Nanobody edits at a mixed polar and hydrophobic site on a DUF6876 family protein

The site on this target, a DUF6876 family protein from Bacteroidota, poses a problem of mixed chemistry. Helices, strands and loops place aromatic and aliphatic side chains beside aspartates and histidines, so a binder must cover nonpolar surface while accommodating polar groups that would otherwise bond to water. Every structure and outcome here reflects a prediction model's view of the interface, and none is a laboratory measurement.

Target sequence: METTLSPQEIRENLAQFHGTENFYKHPLCNVIWTDGAQYVIDSCNAHWLVSDVSIQCDALKDKSEFIKVQLSCENEKGTLEYTNGNGKLLHVHEYRYTDFPLDVIAFYYTNGTLLLPSEY

Starting nanobody sequence: QVQLVESGGGLVQPGGSLRLSCAASGSISDFYLVGWYRQAPGEQRESVASMLYDDITNYADSVKGRFTISRDNAKNTVALQMNSLKPEDTAVYYCHAYKSYSRRSTLYWGQGTQVTVSS

Co-folded model of the target and the binder:
Amino acid sequence: METTLSPQEIRENLAQFHGTENFYKHPLCNVIWTDGAQYVIDSCNAHWLVSDVSIQCDALKDKSEFIKVQLSCENEKGTLEYTNGNGKLLHVHEYRYTDFPLDVIAFYYTNGTLLLPSEY
Amino acid sequence: QVQLVESGGGLVQPGGSLRLSCAASGSISDFYLVGWYRQAPGEQRESVASMLYDDITNYADSVKGRFTISRDNAKNTVALQMNSLKPEDTAVYYCHAYKSYSRRSTLYWGQGTQVTVSS
């Protein structure tokens, strides 16, 4: 009934976010996110992901000014890896089950803001 | 659905202690984050203490060394031990919890309990 985008179409649209017009605030921590991150929420039904990542990055902010977050999904399982700007692992979180539609996605966290790499 | 009910608030003299408790109607062992907020009249709401699923705790600077968050997974309770209370700690204290299912997330709030520190 409704138009449902394929994973490939979603990935292509993610690449189109080069900046943001709006910021969205997390209800539990001092993190905001961009239109690109909001698009992930909307297109992937993934508020849970953006929310979890925001909370964890807020807890890690004193260890690194810049954090790269990567979710990798395989066999309905997911792994979130948090690294600094030099690839040093800061934290790993495992999901025993996820229906996230993409095999991989990344976010950057800097200065209280969660954004897509294309928006950086 | 999980409901959170706070207890343990009241009137206490400066320098005194209170222990707030937050009873959950379901299991808290799987919560990603539990914690306490407070809000005084005319002030912004402030996070007081939180505990992540991996037991990392965070405290507001104004309460470090005086307040301690803890949880008891067997009793499904979260507690805030408040020592050396000051008049500026007067506020309504809210328990909150955040649960993530990797397909959706749910935020739970209690109704609040009043803490008044006054002679």
């Amino acid at each position: 009934m409704e138009t449902t985008l394929s994973p490939q179409e979603i990935r292509e649209n993610l690449a189109q976010f080069h900046g943001t017009e709006n910021f969205y605030k997390h209800p539990l921590c001092n993190v905001i996110w961009t239109d690109g991150a909001q698009y992930v929420i909307d297109s992937c039904n993934a508020h849970w992901l953006v929310s979890d990542v925001s909370i964890q990055c807020d807890a890690l902010k004193d260890k690194s000014e810049f954090i790269k977050v990567q979710l990798s999904c395989e066999n309905e399982k997911g792994t979130l890896e948090y690294t600094n700007g030099n690839g040093k692992l800061l934290h790993v979180h495992e999901y025993r089950y996820t229906d996230f539609p993409l095999d991989v996605i990344a976010f950057y966290y800097t200065n209280g803001t969660l954004l897509l790499p294309s928006e950086y | 659905q999980v409901q959170l009910v706070e207890s343990g608030g009241g009137l206490v003299q400066p320098g005194g202690s209170l222990r707030l408790s937050c009873a959950a109607s379901g299991s808290i062992s799987d919560f990603y984050l539990v914690g306490w907020y407070r809000q005084a009249p005319g002030e912004q709401r402030e996070s007081v203490a939180s505990m992540l699923y991996d037991d990392i705790t965070n405290y507001a600077d104004s309460v470090k060394g005086r307040f301690t968050i803890s949880r008891d997974n067997a009793k499904n309770t979260v507690a805030l031990q408040m020592n050396s209370l000051k008049p500026e700690d007067t506020a309504v204290y809210y328990c909150h919890a955040y649960k993530s299912y990797s397909r959706r997330s749910t935020l739970y709030w209690g109704q609040g309990t009043q803490v008044t520190v006054s002679s």

Residues are numbered sequentially along each chain, without an antibody numbering scheme. Each trial edits the incumbent, meaning the best design so far, and is compared with it.

1. If the binder is given S105D in CDR3, it is predicted to bind the target better. Ser105 only rests against the target's Trp48. Asp105 keeps that contact and adds hydrogen bonds to the target's His47 and the Trp48 backbone. A carboxylate is a strong acceptor, which plausibly suits these donors and outweighs the reshuffling of hydrogen bonds at the binder's Tyr32 and Tyr53. The edit is carried forward.

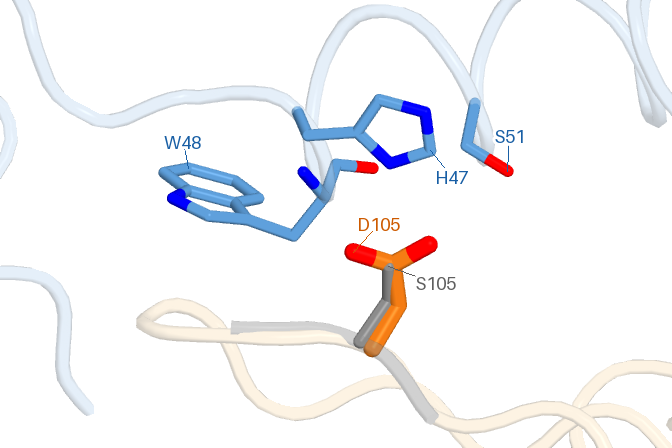
S105D is shown beside the target's His47, Trp48 and Ser51, with the old side chain gray, the new one orange and target residues blue. Here and below, any dashes link polar atoms that lie close in one sampled model; the text follows the consensus of the predictions, so the two can differ.

2. As for Y98I with R103W, both in CDR3, the binder ends up with far worse predicted binding, and no reliable pose emerges. In the incumbent, Tyr98 lies against the target's Leu28, Ser51 and Ile55 and hydrogen-bonds to Ser51 and Asp52, while Arg103 forms a salt bridge with the target's Asp99. Isoleucine lacks the hydroxyl and tryptophan lacks the charge, so either loss could be responsible. The incumbent stays.

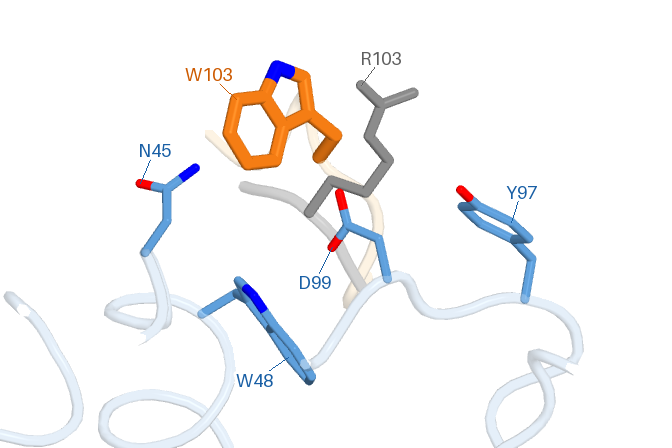
R103W is laid onto the earlier design's pose near the target's Asn45, Trp48, Tyr97 and Asp99.

3. With S100R in CDR3, the binder is expected to bind the target far worse. Ser100 hydrogen-bonds to the target's Asp52, whereas the arginine variant cannot be placed with confidence. Although arginine complements aspartate in charge, it is probably too long for a space that serine's short hydroxyl already bridges. The edit is dropped.

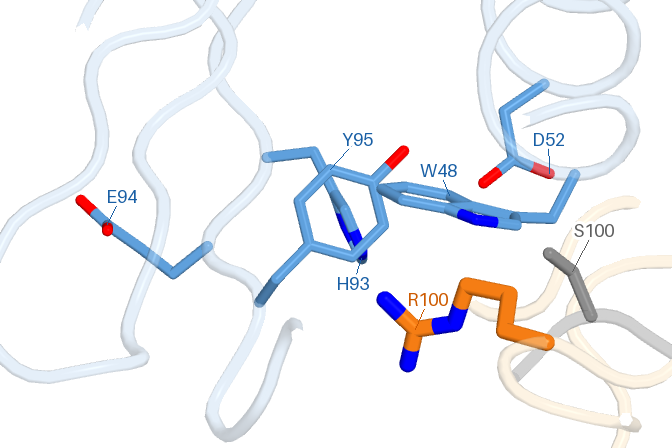
S100R is shown with the target's Trp48, Asp52, His93 and Tyr95.

4. The model indicates that L52V in CDR2, with S102T and L107Y in CDR3, greatly weakens the interface, leaving no dependable pose. The binder's Leu52 covers the target's Ile55, Gln56 and Ala59, Ser102 bonds to the target's Trp48 and Tyr97 backbone, and Leu107 meets the target's Pro27 and Leu28. Valine shortens the reach, threonine adds a branch and tyrosine adds bulk, but their effects cannot be separated. None is kept.

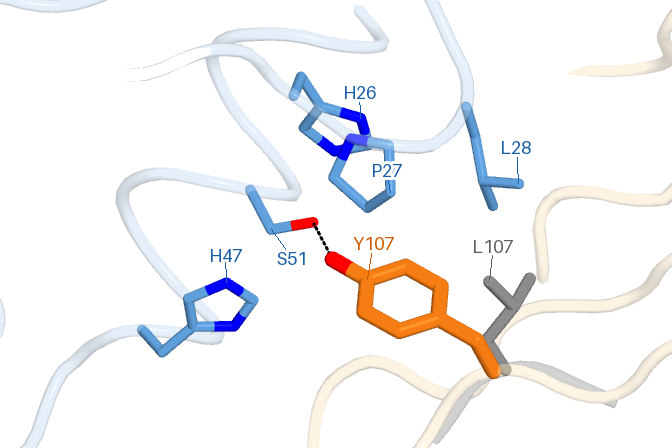
L107Y is shown near the target's His26, Pro27, Leu28 and His47.

5. Given Y32F in CDR1, N58I in CDR2 and S102G in CDR3, the binder is expected to bind better. Phe32 gives up a hydrogen bond to the target's Gln56, which the binder's Tyr53 takes up, and retains the ring contacts with the target's Asp52, Ile55 and His93. Ile58 settles against the target's Ala59, which asparagine only grazed. Gly102 trades serine's contacts around the target's Trp48 and Tyr97 for backbone hydrogen bonds with its Thr98 and Asp99. Added nonpolar contact and a more flexible loop may both contribute, and all three edits are carried forward.

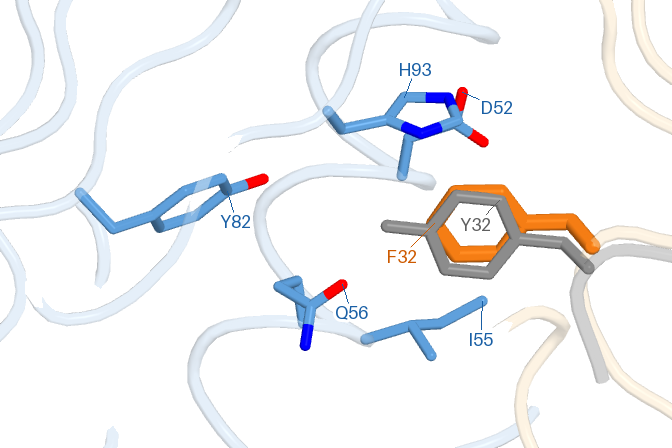
Y32F is shown among the target's Asp52, Ile55, Gln56 and His93.

6. As for S100G in CDR3, predicted binding ends up far worse. Glycine removes the hydroxyl that bonds to the target's Asp52 and leaves only marginal contact there. Since both enlarging and removing this side chain are costly, the position appears to need a small hydrogen-bond donor. Ser100 stays.

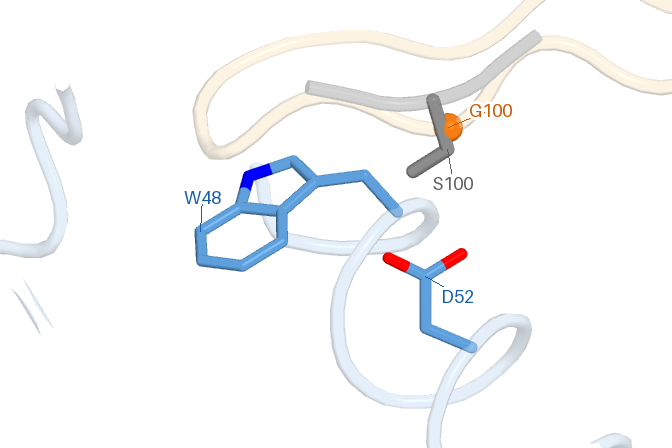
S100G is shown beside the target's Trp48 and Asp52.

7. With Y101T and R104S in CDR3, the binder is predicted to bind better. Before and after, binder position 101 merely skims the target's Tyr95 and Tyr97, and position 104 its Trp48. Elsewhere, the binder's Arg103 regains contact with the target's Tyr97, while the binder's Tyr37 loses a hydrogen bond and its Leu52 loses contact with the target's Ala59. These contacts do not clearly explain the gain. Both edits enter the incumbent.

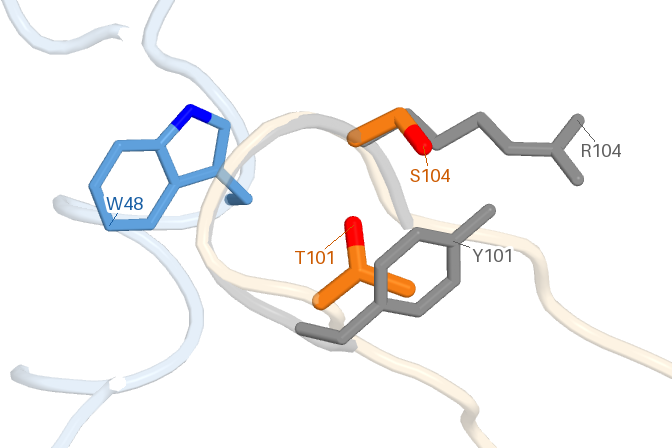
Y101T and R104S are shown with the target's Trp48.

8. In the model, R103F, S104L and D105L, all in CDR3, weaken the interface. Arg103 spans the target's Tyr97, Thr98 and Asp99, but Phe103 reaches only Tyr97. Leu104 remains peripheral, and Leu105 keeps the target's Trp48 while losing the hydrogen bond and contact with His47. Making this stretch nonpolar seems to sacrifice polar partners without covering new surface, although the blame cannot be apportioned. The incumbent is unchanged.

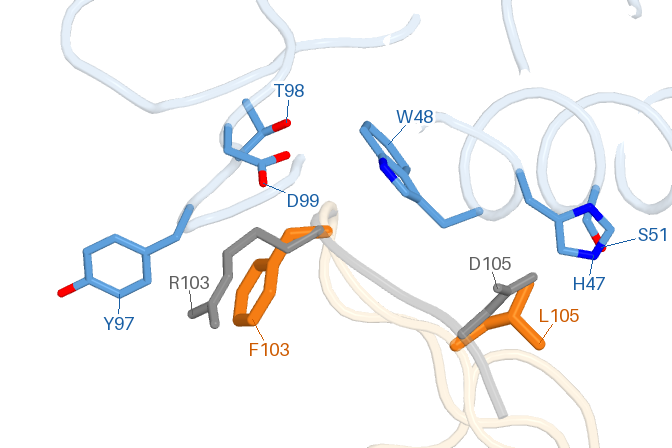
R103F and D105L are shown with the target's His47, Trp48, Tyr97, Thr98 and Asp99.

9. If the binder is given S100D and L107N in CDR3, it is predicted to bind far worse. Asp100 replaces the hydrogen bond to the target's Asp52 with a close approach of like charges. Asn107 largely withdraws from the target's Leu28, and the binder's Tyr37 also loses its packing there. Repulsion fits the earlier sensitivity of position 100, though the thinner cover over Leu28 may add to the cost. Neither edit is kept.

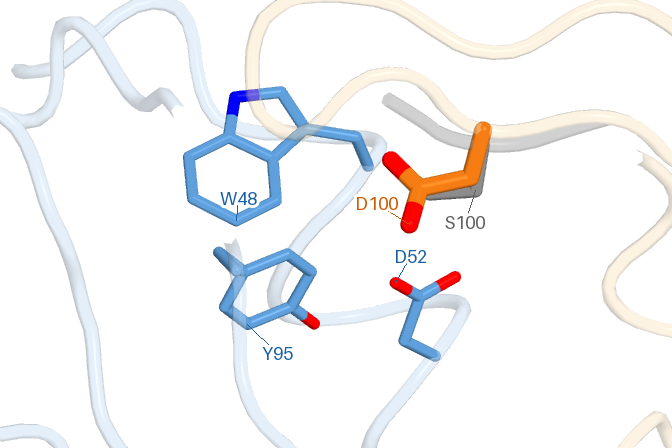
S100D is shown near the target's Trp48, Asp52 and Tyr95.

10. As for Y98F with T101S in CDR3, the binder ends up with worse predicted binding. Phe98 still lies against the target's Leu28 and Ile55 and now rests on Ser51, but it cannot hydrogen-bond to Ser51 or Asp52. Ser101, like threonine, hardly reaches the target. The missing hydroxyl is therefore the likelier cause, though it is not tested alone. Both edits are dropped.

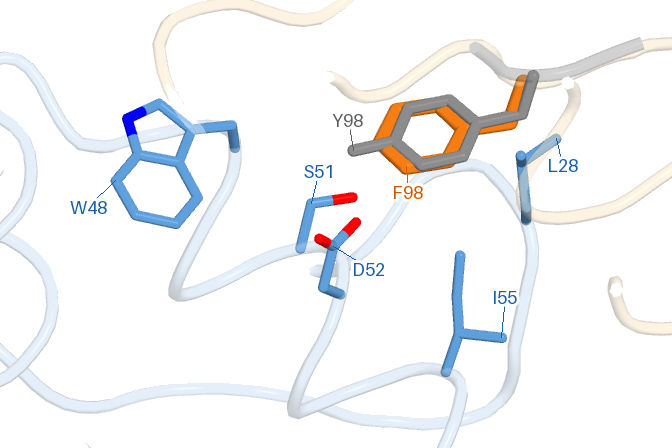
Y98F is shown with the target's Leu28, Ser51, Asp52 and Ile55.

11. With L52Q and Y53F in CDR2 and Y98F in CDR3, the binder is expected to bind far worse, and its placement becomes uncertain. Glutamine puts a polar amide where leucine meets the target's Ile55 and Gln56. Phe53 lacks the hydroxyl with which tyrosine bonds to the target's Gln56, His91 and His93, and Phe98 again lacks its own. The drop exceeds that of trial 10, suggesting a further cost from one or both CDR2 edits. The incumbent stays.

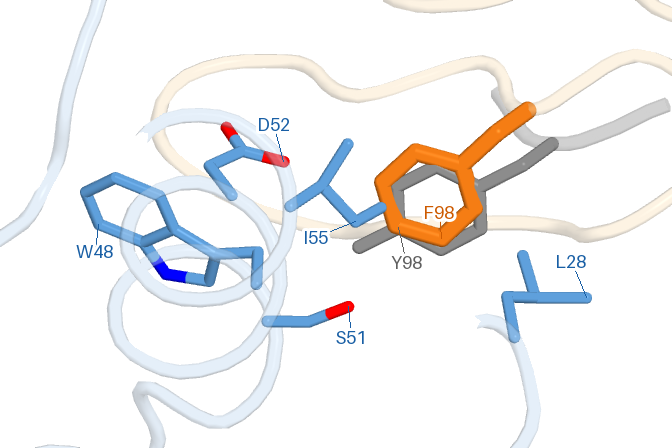
Y98F is shown against the target's Leu28, Trp48, Ser51, Asp52 and Ile55.

12. The model suggests that F32N in CDR1 and R103L in CDR3 weaken the interface. The ring of Phe32 contacts the target's Asp52, Ile55 and His93, whereas Asn32 only brushes Asp52, and the binder's Tyr53 loses its bond to the target's Gln56. Leu103 preserves arginine's contacts with the target's Tyr97, Thr98 and Asp99. This points toward the lost ring, although removing a positive charge near Asp99 may also matter. Neither edit is retained.

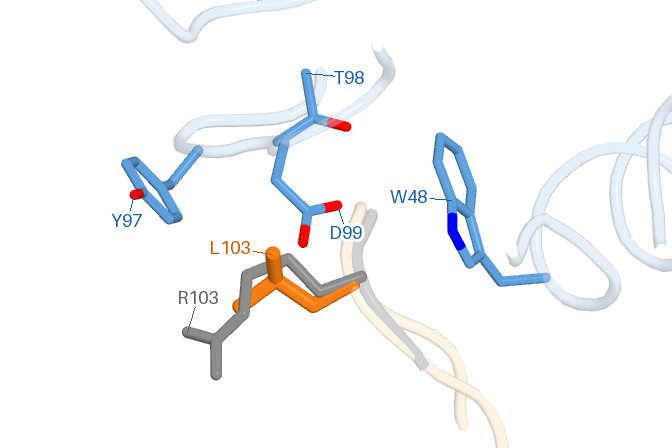
R103L is shown beside the target's Trp48, Tyr97, Thr98 and Asp99.

13. Given D105L alone in CDR3, the binder is expected to bind worse. Leucine still touches the target's His47 and Trp48 but cannot accept the hydrogen bond from His47, and contacts gained elsewhere do not compensate. Together with trial 1, this suggests that the carboxylate offers something that similar bulk does not. Asp105 stays.

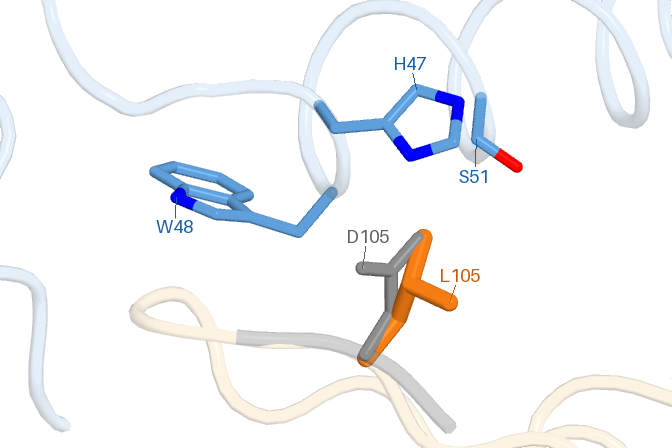
D105L is shown with the target's His47, Trp48 and Ser51.

14. As for L33M in CDR1, I56L in CDR2 and L107T in CDR3, predicted binding ends up better. Met33 keeps leucine's contact with the target's Ile55 and also reaches Leu28. The binder's Leu56 lies against the target's Ala59 and Leu60, where isoleucine made only glancing contact, and Thr107 maintains contact with the target's Leu28. The binder's Asp54 also gains hydrogen bonds to the target's Gln56 and His91. Fuller cover of nonpolar surface is a reasonable explanation for the group, and all three edits are carried forward.

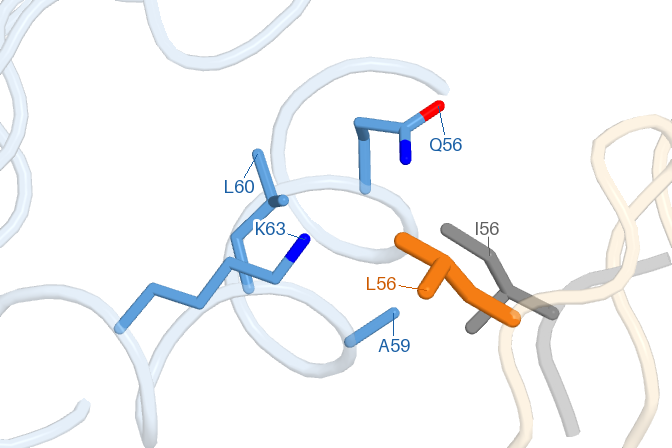
I56L is shown near the target's Gln56, Ala59, Leu60 and Lys63.

15. With T101I in CDR3, the binder is predicted to bind the target about as well as before. Both side chains sit at the fringe of the target's Tyr95 and Tyr97, so exchanging a hydroxyl for more hydrocarbon probably has little to act on. The incumbent keeps Thr101.

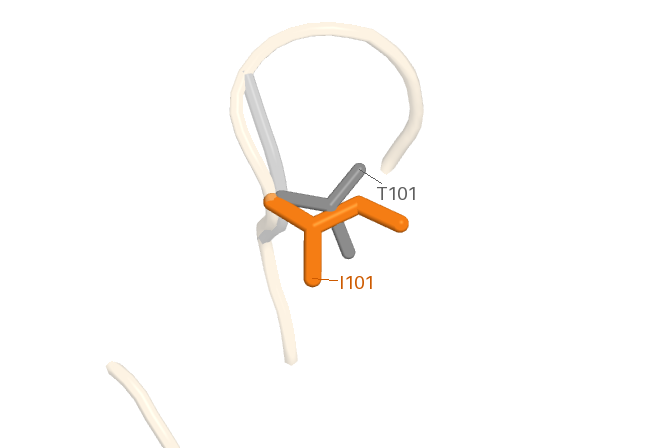
T101I is shown with no target residue close enough to be drawn.

16. In the model, Y53L and L56Y in CDR2, with G102T in CDR3, weaken the interface. Leu53 forfeits tyrosine's hydrogen bonds to the target's Gln56, His91 and His93. Tyr56 leaves the target's Ala59 but bonds to His91. Thr102 exchanges glycine's bond to the target's Thr98 for bonds to Trp48 and the Tyr97 backbone, with broader contact around them. These additions may fail to repay the loss of the binder's Tyr53 network, but no edit is isolated. All three are dropped.

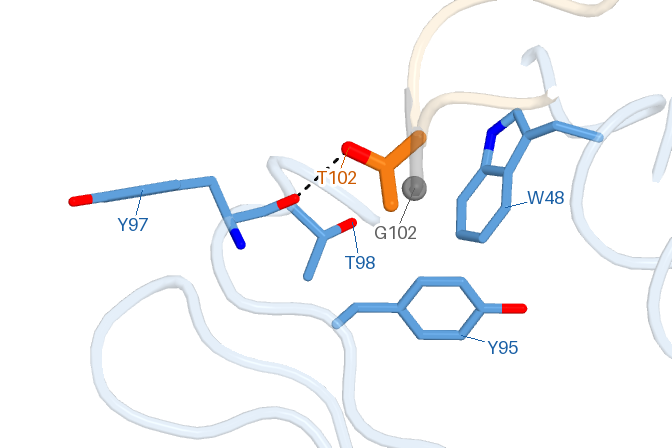
G102T is shown among the target's Trp48, Tyr95, Tyr97 and Thr98.

The best design overall is that of trial 14, which carries Y32F, L33M, I56L, N58I, Y101T, S102G, R104S, S105D and L107T. It is predicted to bind far better than the starting nanobody, with a confidently modelled interface.

Final nanobody sequence: QVQLVESGGGLVQPGGSLRLSCAASGSISDFFMVGWYRQAPGEQRESVASMLYDDLTIYADSVKGRFTISRDNAKNTVALQMNSLKPEDTAVYYCHAYKSTGRSDTTYWGQGTQVTVSS

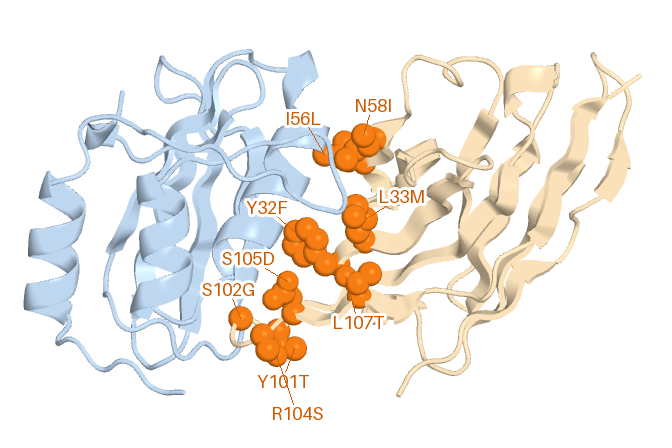
The final complex is shown with the target pale blue, the binder pale orange and the side chains that differ from the start as orange spheres.

For this target, the predictions favor precisely placed polar groups within a broad nonpolar cover. Single edits give the firmest evidence: a small donor, serine, at binder position 100 for the target's Asp52, and an acceptor, aspartate, at 105 for its His47. Combined edits support tyrosine at binder position 98, whose hydroxyl serves the target's Ser51 and Asp52, and at 53, facing its Gln56, His91 and His93.

Around these, the favored binder has an aromatic ring at 32 and aliphatic side chains at 33, 52, 56 and 58, covering the target's Leu28, Ile55, Ala59 and Leu60. Its framework residues Tyr37 and Trp109 join Thr107 around the target's Leu28, while Gly102 and Arg103 follow the target's loop from Tyr97 to Asp99. Binder positions 101 and 104 contribute little direct contact. The predictions argue against a long, absent or acidic side chain at 100 and a nonpolar one at 105, and, less directly, against removing the hydroxyls at 53 and 98 or the ring at 32.